# Mutating a minibinder against TsaE

The surface this minibinder covers on TsaE, a tRNA threonylcarbamoyladenosine biosynthesis protein, is built mostly from helices and loops. It mixes aromatic rings and prolines with acidic side chains, and the 67-residue binder lays its first helix across them.

Target sequence: MKITIHSDSVEETRNLGRVVGSNISPGDILLLTGGLGAGKTTLTQGILWGLGSEEYARSPTFVLVNEYHARIPVYHMDLYRLDSFEDIDGLGLEDYLFGEGLCVIEWADKAQGYFPLDHVDISIEAVSDSARLFTLEAEDGGREQLLSALSELKERISED

Starting binder: MTFEARRVRTKIEWLFQRGRWKFGRSGDPRVLREAIDAAEAELRAARGLSRPVREALRRRIADFRAQ

Computed backbone of the complex, before any changes:
């Protein structure tokens, strides 16, 4: 799966997150990449709404697992301050990664090669002050519902 | 392959990935044995796997041990 979605506002980014959150499965892992201020936490807020949570998303300052309560648990992690594979391995993240919740992991490229291969990559590119380009990628195999929902969203956006 | 079978396979491959990385850093072969033992424990604990899937995962673990 590979699809690119354009967003012109915080509201559109939250709506993309809602579509993602409504169409992911228990045990999914989302790896978010993009620079500071790219919209990772804004997207995460939308994801929480799509899972039925009213909690506010916050960008973690340390590698601590923020847990949000939704239709499934959401484990929100930020790897910004980690320097190595050993740092992440020492956190004992297995129960989150292979549990029934959703993992949302910011700055996942800090630990390249640590995470299971069965994940969704979401990269965020700032096109302008308000515009973002989201690229969602995963290996094929059981994510047809998510791809279908993203394709429908993409067509609506292109209609203006 | 079922969702549970995919989850178990993914975890087993992750255990091997982590074991190989640790071995490359330390040179200690015990980390590879720990990965194998953990993969076997994961397969034993798994519920609802078909016999062909379970046998394929046993072969995958045996292949890793032979490396």
């Amino acid at each position: 799966m590979k699809i690119t979605i354009h967003s012109d506002s915080v509201e559109e980014t939250r709506n993309l997150g809602r579509v993602v959150g409504s169409n992911i499965s228990p045990g999914d892992i989302l790896l978010l990449t993009g620079g500071l201020g790219a919209g990772k936490t804004t997207l995460t807020q939308g994801i929480l709404w799509g899972l039925g949570s009213e909690e506010y998303a916050r960008s973690p300052t340390f590698v601590l697992v923020n847990e949000y309560h939704a239709r499934i648990p959401v484990y929100h992690m930020d790897l910004y301050r980690l320097d190595s594979f050993e740092d992440i391995d020492g956190l004992g993240l297995e129960d989150y990664l292979f549990g029934e919740g959703l993992c949302v992991i910011e700055w996942a490229d800090k630990a390249q090669g640590y995470f299971p291969l069965d994940h969704v990559d979401i990269s965020i590119e700032a096109v302008s002050d308000s515009a973002r380009l989201f690229t969602l990628e995963a290996e094929d195999g059981g994510r047809e519902q998510l791809l279908s929902a993203l394709s429908e969203l993409k067509e609506r956006i292109s209609e203006d | 392959m079922t969702f549970e079978a995919r989850r178990v396979r993914t975890k087993i491959e992750w255990l091997f990935q982590r074991g190989r990385w640790k071995f490359g850093r330390s040179g200690d072969p015990r980390v590879l044995r720990e990965a194998i033992d953990a993969a076997e424990a994961e397969l034993r604990a798994a519920r609802g796997l078909s016999r062909p899937v379970r046998e394929a995962l046993r072969r995958r673990i045996a292949d890793f041990r032979a490396q």

At the start, binder F3 rests on target P26, and binder W14 sits among target E94, F98, Y114 and P116. Farther along, binder W21 meets target F85 and E86, binder R18 and K22 form salt bridges with target D89, and binder R25 pairs with target E86.

Each step mutates the binder and compares it with the baseline, the best design so far. All structures and binding effects here are computed rather than measured, so they may be mistaken.

## Step 1: R7A+K11M

Is R7A+K11M harmful or helpful to the complex?

Result: Very harmful, the prediction says. In the baseline, binder K11 lies against target F98, which binder R7 just grazes. The mutant cannot be placed reliably on TsaE, so there are no new contacts to inspect, and either mutation could be responsible.

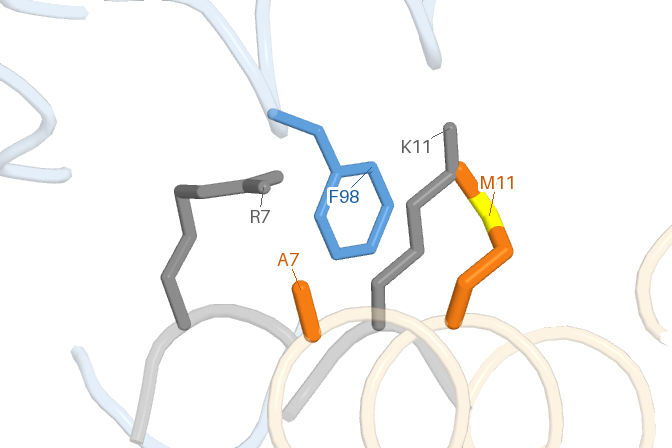
Binder mutations R7A and K11M near target F98, with old side chains in gray, new ones in orange and target residues in blue. Throughout, dashed lines are the polar contacts of just the one model drawn; the text goes by what most predictions agree on, which may be fewer bonds.

## Step 2: Q17R+R25G

Does Q17R+R25G improve, impair or maintain binding?

Result: It is predicted to maintain it. Binder R17 keeps the glutamine's hydrogen bond to the target G113 backbone, adds one to the F115 backbone and reaches L117. Binder G25 gives up the salt bridge to target E86. The changes may cancel, or both may matter little. The starting design remains the baseline.

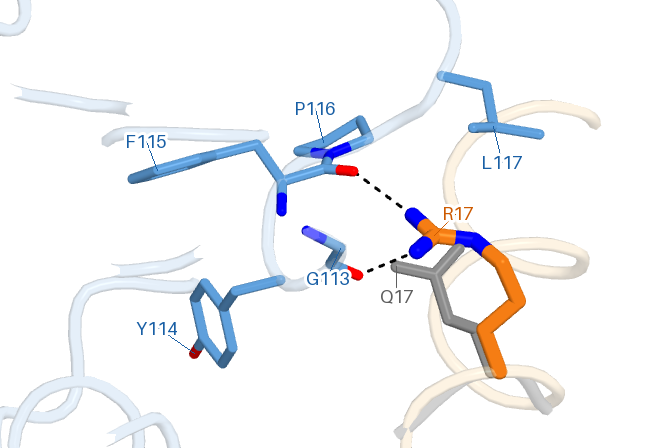
Binder Q17R beside the target loop from G113 to L117.

## Step 3: W14Y+R18K

Is W14Y+R18K likely to hurt the interaction?

Result: Yes, it is expected to hurt badly. Binder W14 nestles between target F98 and the Y114 loop, hydrogen bonding to the Y114 backbone, while binder R18 pairs with target D89. Both swaps look conservative, yet no dependable complex emerges. Tyrosine may be unable to reproduce tryptophan's fit, though the lysine could also contribute.

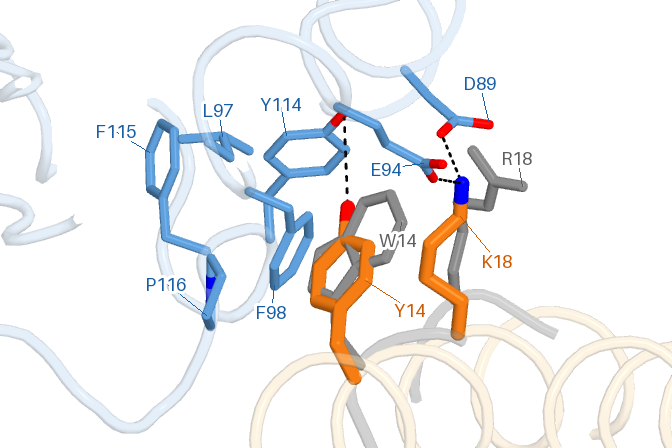
Binder W14Y and R18K with target residues including D89, F98 and Y114.

## Step 4: I12V+K22F

What is the net effect on binding of I12V+K22F?

Result: A predicted net gain. Binder position 22 trades its salt bridge with target D89 for a ring lying against F85 and D89. Binder T10 also gains contact with target F98, and binder R18 settles against D89. Position 12 makes no lasting target contact before or after, so aromatic packing is the likelier cause. Both mutations enter the baseline.

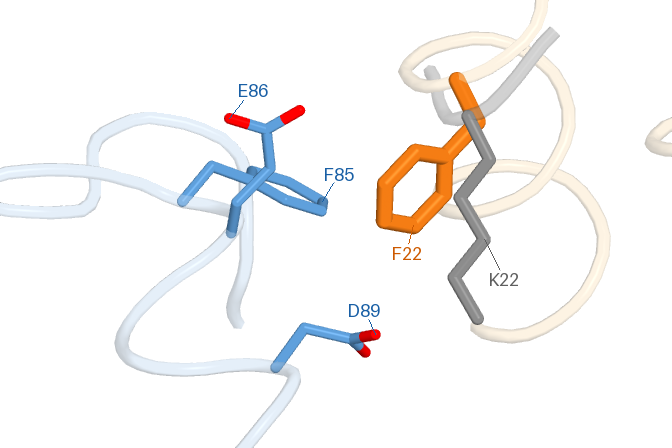
Binder K22F beside target F85, E86 and D89.

## Step 5: R7L+R18Q

Does R7L+R18Q compromise recognition of the target?

Result: Yes, predicted recognition suffers severely. In the baseline, binder R7 leans on target F98, and binder R18 lies along target F85 and D89, forming a salt bridge with the latter. Neutral glutamine cannot supply that charge pairing, which may be part of why the mutant finds no convincing position.

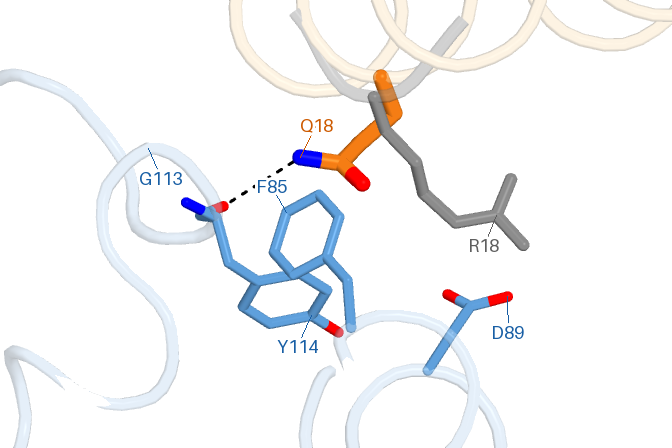
Binder R18Q with target F85, D89, G113 and Y114.

## Step 6: K11A+R18A

Does K11A+R18A help or harm the complex?

Result: It harms the modelled complex greatly. Alanine is too short to replace binder K11 against target F98, and it has neither the reach nor the charge that binder R18 offers target F85 and D89. The mutant's placement is too uncertain to show which loss matters more.

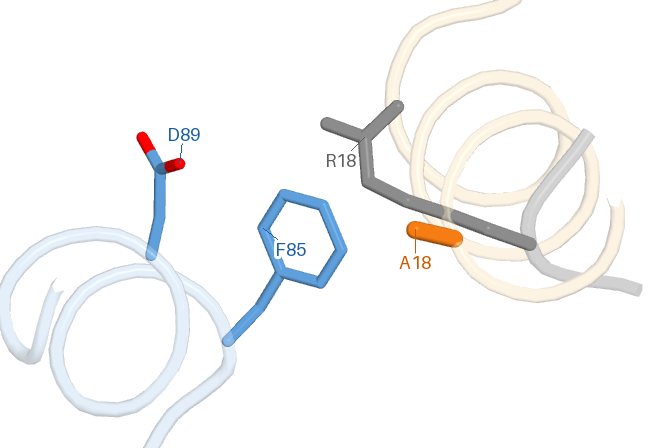
Binder R18A near target F85 and D89.

## Step 7: T10I+F22L

Should we expect T10I+F22L to improve, impair or maintain binding?

Result: Expect it to impair binding sharply. Binder T10 touches target F98 and P116, whereas I10 touches D118 instead. Binder L22 loses the phenylalanine's hold on target F85 and D89, and binder R18 slips off F85 too. Being hydrophobic is apparently not enough, and shape probably matters as well.

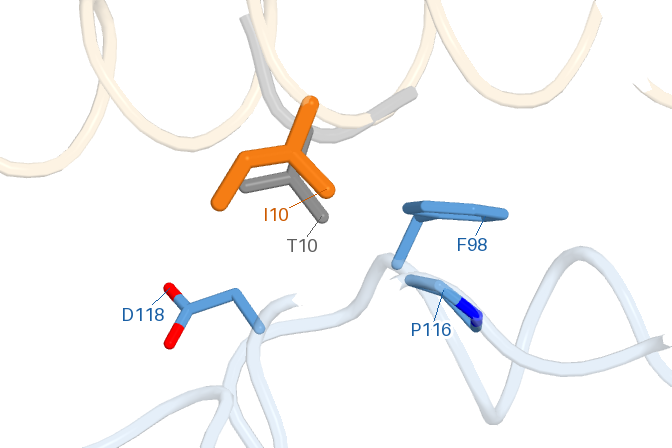
Binder T10I with target F98, P116 and D118.

## Step 8: F3W+R6N

Would F3W+R6N hurt the interaction?

Result: Yes, a large loss is predicted. In this baseline, binder R6 forms salt bridges with target D28 and D118, despite the positive R143 nearby. The shorter, neutral N6 makes no stable contact. Binder W3 keeps the phenylalanine's contact with target E100 but loses P26, and binder R18 loses target F85.

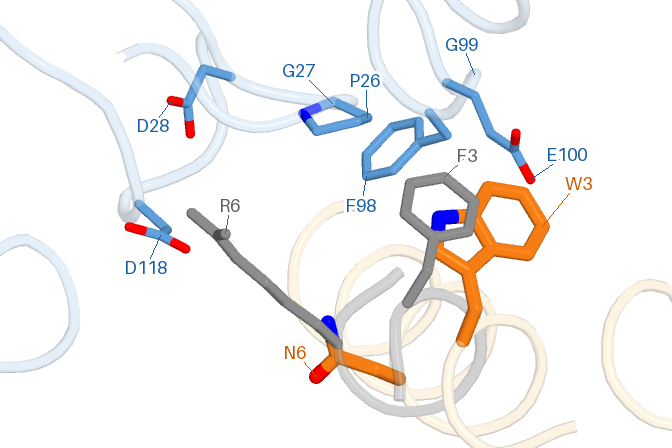
Binder F3W and R6N with target residues including P26, D28, E100 and D118.

## Step 9: W14Y+W21K

What happens to binding overall with W14Y+W21K?

Result: A steep net loss in computed binding. The pair shrinks binder W14, beside target F98 and Y114, and puts a charge where binder W21 covers target F85 and E86. No trustworthy arrangement results. The echo of step 3 casts suspicion on W14Y, although neither step tests it alone.

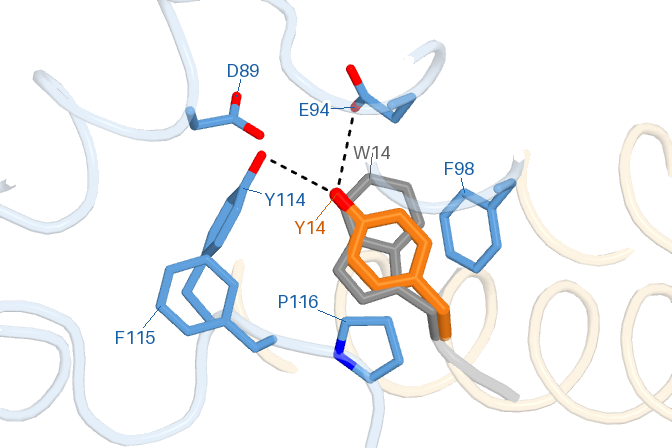
Binder W14Y amid target D89, E94, F98, Y114, F115 and P116.

## Step 10: W21L+I36V

Is recognition of TsaE compromised by W21L+I36V?

Result: No, it is predicted to improve. Binder L21 stays on target F85 and exchanges E86 for Y114, perhaps a better neighbor for an oily side chain. Binder W14 gains target F115 and binder R25 gains target F85, while binder R18 loses its packing against F85 and D89 but keeps its salt bridge. Position 36, on the binder's second helix, stays off the target. Both mutations are carried forward.

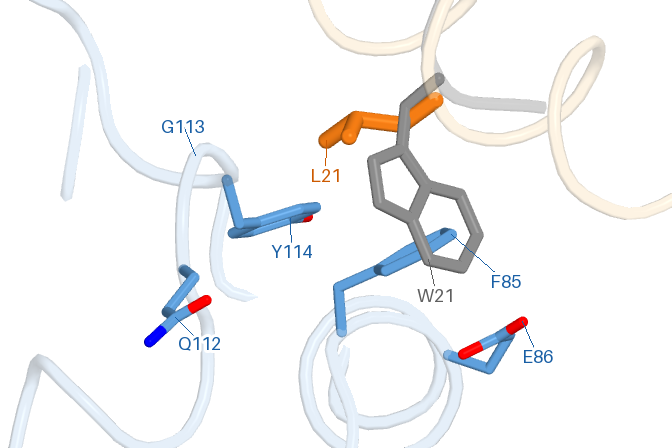
Binder W21L with target residues including F85, E86 and Y114.

## Step 11: R18K+F22D

Is R18K+F22D helpful or harmful to the complex?

Result: Harmful, by prediction. Binder K18 preserves the salt bridge to target D89 and touches Y114, which binder L21 now leaves. Binder D22 replaces a ring spanning target F85, E86 and D89 with a negative charge close to D89. Lost packing and repulsion plausibly explain the decline.

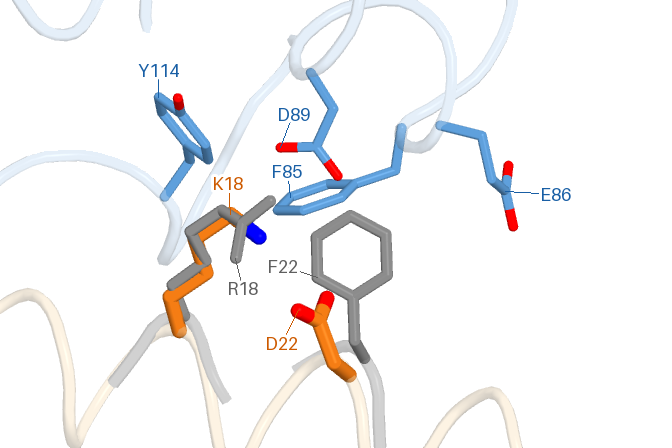
Binder R18K and F22D with target F85, E86, D89 and Y114.

## Step 12: R6N+F22H

Will R6N+F22H improve, impair or maintain binding?

Result: It is predicted to impair it. Binder H22 keeps contact with target F85 and hydrogen bonds to D89, though it no longer meets E86. Binder N6 again forfeits the salt bridges to target D28 and D118, and binder L21 loses target Y114. The cost could come from either end of the helix.

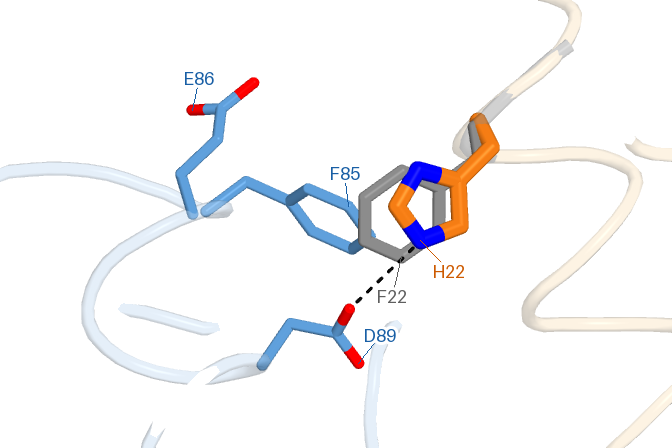
Binder F22H beside target F85, E86 and D89.

## Step 13: F3N+R18Y

Is the interaction likely to suffer from F3N+R18Y?

Result: Yes, the modelled interaction suffers greatly. Binder N3 lets go of target P26 and E100. Binder Y18 touches target Y114 and hydrogen bonds to D89, but offers no positive charge. Binder R7 and T10 also lose target F98, and binder W14 loses target F115, suggesting a looser fit along the helix.

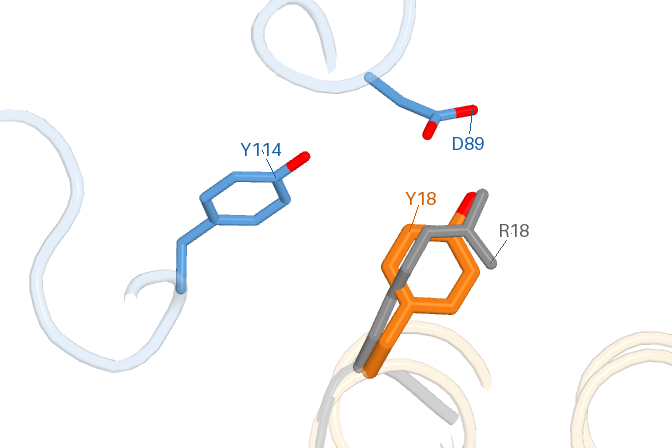
Binder R18Y with target D89 and Y114.

## Step 14: T10M+R25A

On balance, what does T10M+R25A do to binding?

Result: It brings a net gain in predicted binding. Binder T10 touches only target F98 in this baseline, while the longer, flexible M10 spans F98 and D118. Binder R6 adds a hydrogen bond to the target P26 backbone. Binder A25 still meets target F85 but gives up E86, so that salt bridge appears dispensable. Both mutations join the baseline.

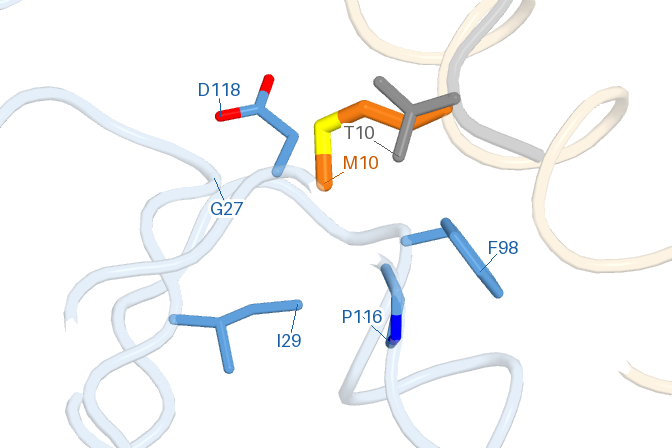
Binder T10M with target G27, I29, F98, P116 and D118.

## Step 15: F3T+L21E

Does F3T+L21E compromise recognition?

Result: Yes, heavily, according to the prediction. Binder T3 loses the ring's contacts with target P26 and E100. Binder E21 stays on target F85 but leaves Y114, and its charge may be unwelcome on this acidic surface. Binder Q17 and A25 also part from target L117 and F85, respectively.

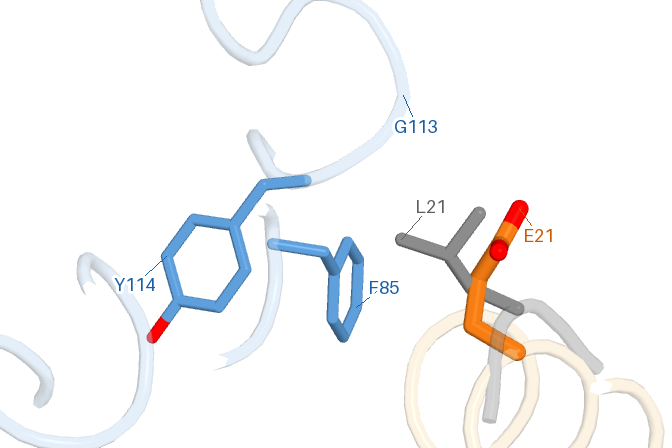
Binder L21E beside target F85, G113 and Y114.

## Step 16: R6D+K11Q

Would R6D+K11Q harm or help the complex?

Result: It is expected to do serious harm. Binder D6 loses the arginine's links to target P26, D28 and D118, and the aspartates may now repel it. Binder Q11 still touches target F98, making position 6 the stronger suspect. Binder F3, M10 and W14 lose target P26, F98 and F115, respectively, although binder R18 picks up target Y114.

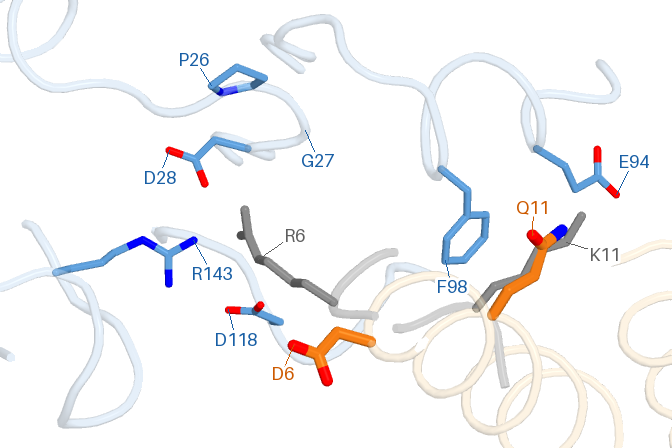
Binder R6D and K11Q with target residues including D28, F98, D118 and R143.

## Step 17: W14E+R18H

Is binding improved, impaired or maintained by W14E+R18H?

Result: Predicted binding is strongly impaired. Glutamate replaces the broad ring of binder W14 with a negative charge near target E94. Histidine, short and mostly neutral, is probably a poor substitute for binder R18 at target D89. With no credible bound structure for the mutant, these explanations rest on the old contacts alone.

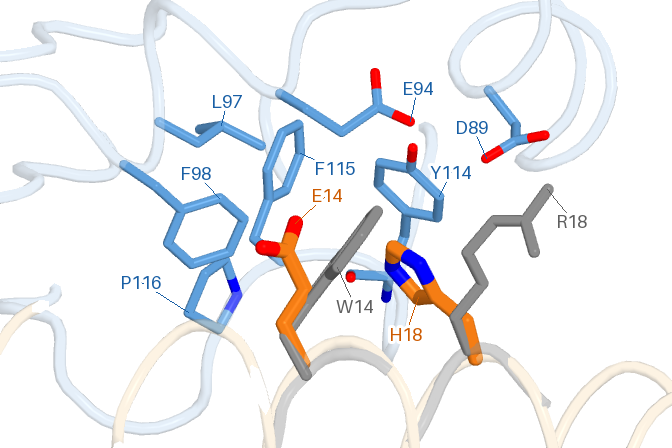
Binder W14E and R18H, overlaid on the baseline's bound position, with target residues including D89, E94, F98 and Y114.

## The final design

The best design comes from step 14 and carries T10M+I12V+W21L+K22F+R25A+I36V. It is predicted to bind far better than the start, and its interface is modelled with confidence.

Final binder: MTFEARRVRMKVEWLFQRGRLFFGASGDPRVLREAVDAAEAELRAARGLSRPVREALRRRIADFRAQ

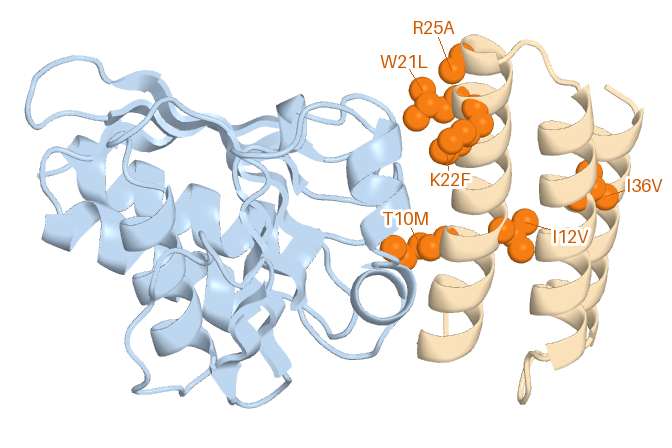
The whole final complex, with the target in pale blue, the binder in pale orange and side chains that differ from the start as orange spheres.

## What TsaE wants from a binder

Every step changes two residues, so preferences at single positions are inferences. In the middle of the helix, the predictions favor binder W14 against target F98 and the Y114 to P116 loop, with binder R18 paired to target D89. Long side chains at binder R7, M10 and K11 surround target F98. Binder position 17 accepts glutamine or arginine, both able to hydrogen bond to the loop's backbone.

Near the helix's start, they favor binder F3 on target P26 and E100, and a positive binder R6 between target D28 and D118. At the far end, they favor nonpolar binder L21, F22 and A25 around target F85, even at the price of the original salt bridges from positions 22 and 25.

The predictions argue against replacing binder F3, R6, W14 or R18, even where the substitute looks similar, and against acidic residues at binder positions 6, 14, 21 and 22. They also discourage treating hydrophobic side chains as interchangeable: the favored design has methionine at 10 and phenylalanine at 22, while the variant with isoleucine and leucine there fares far worse.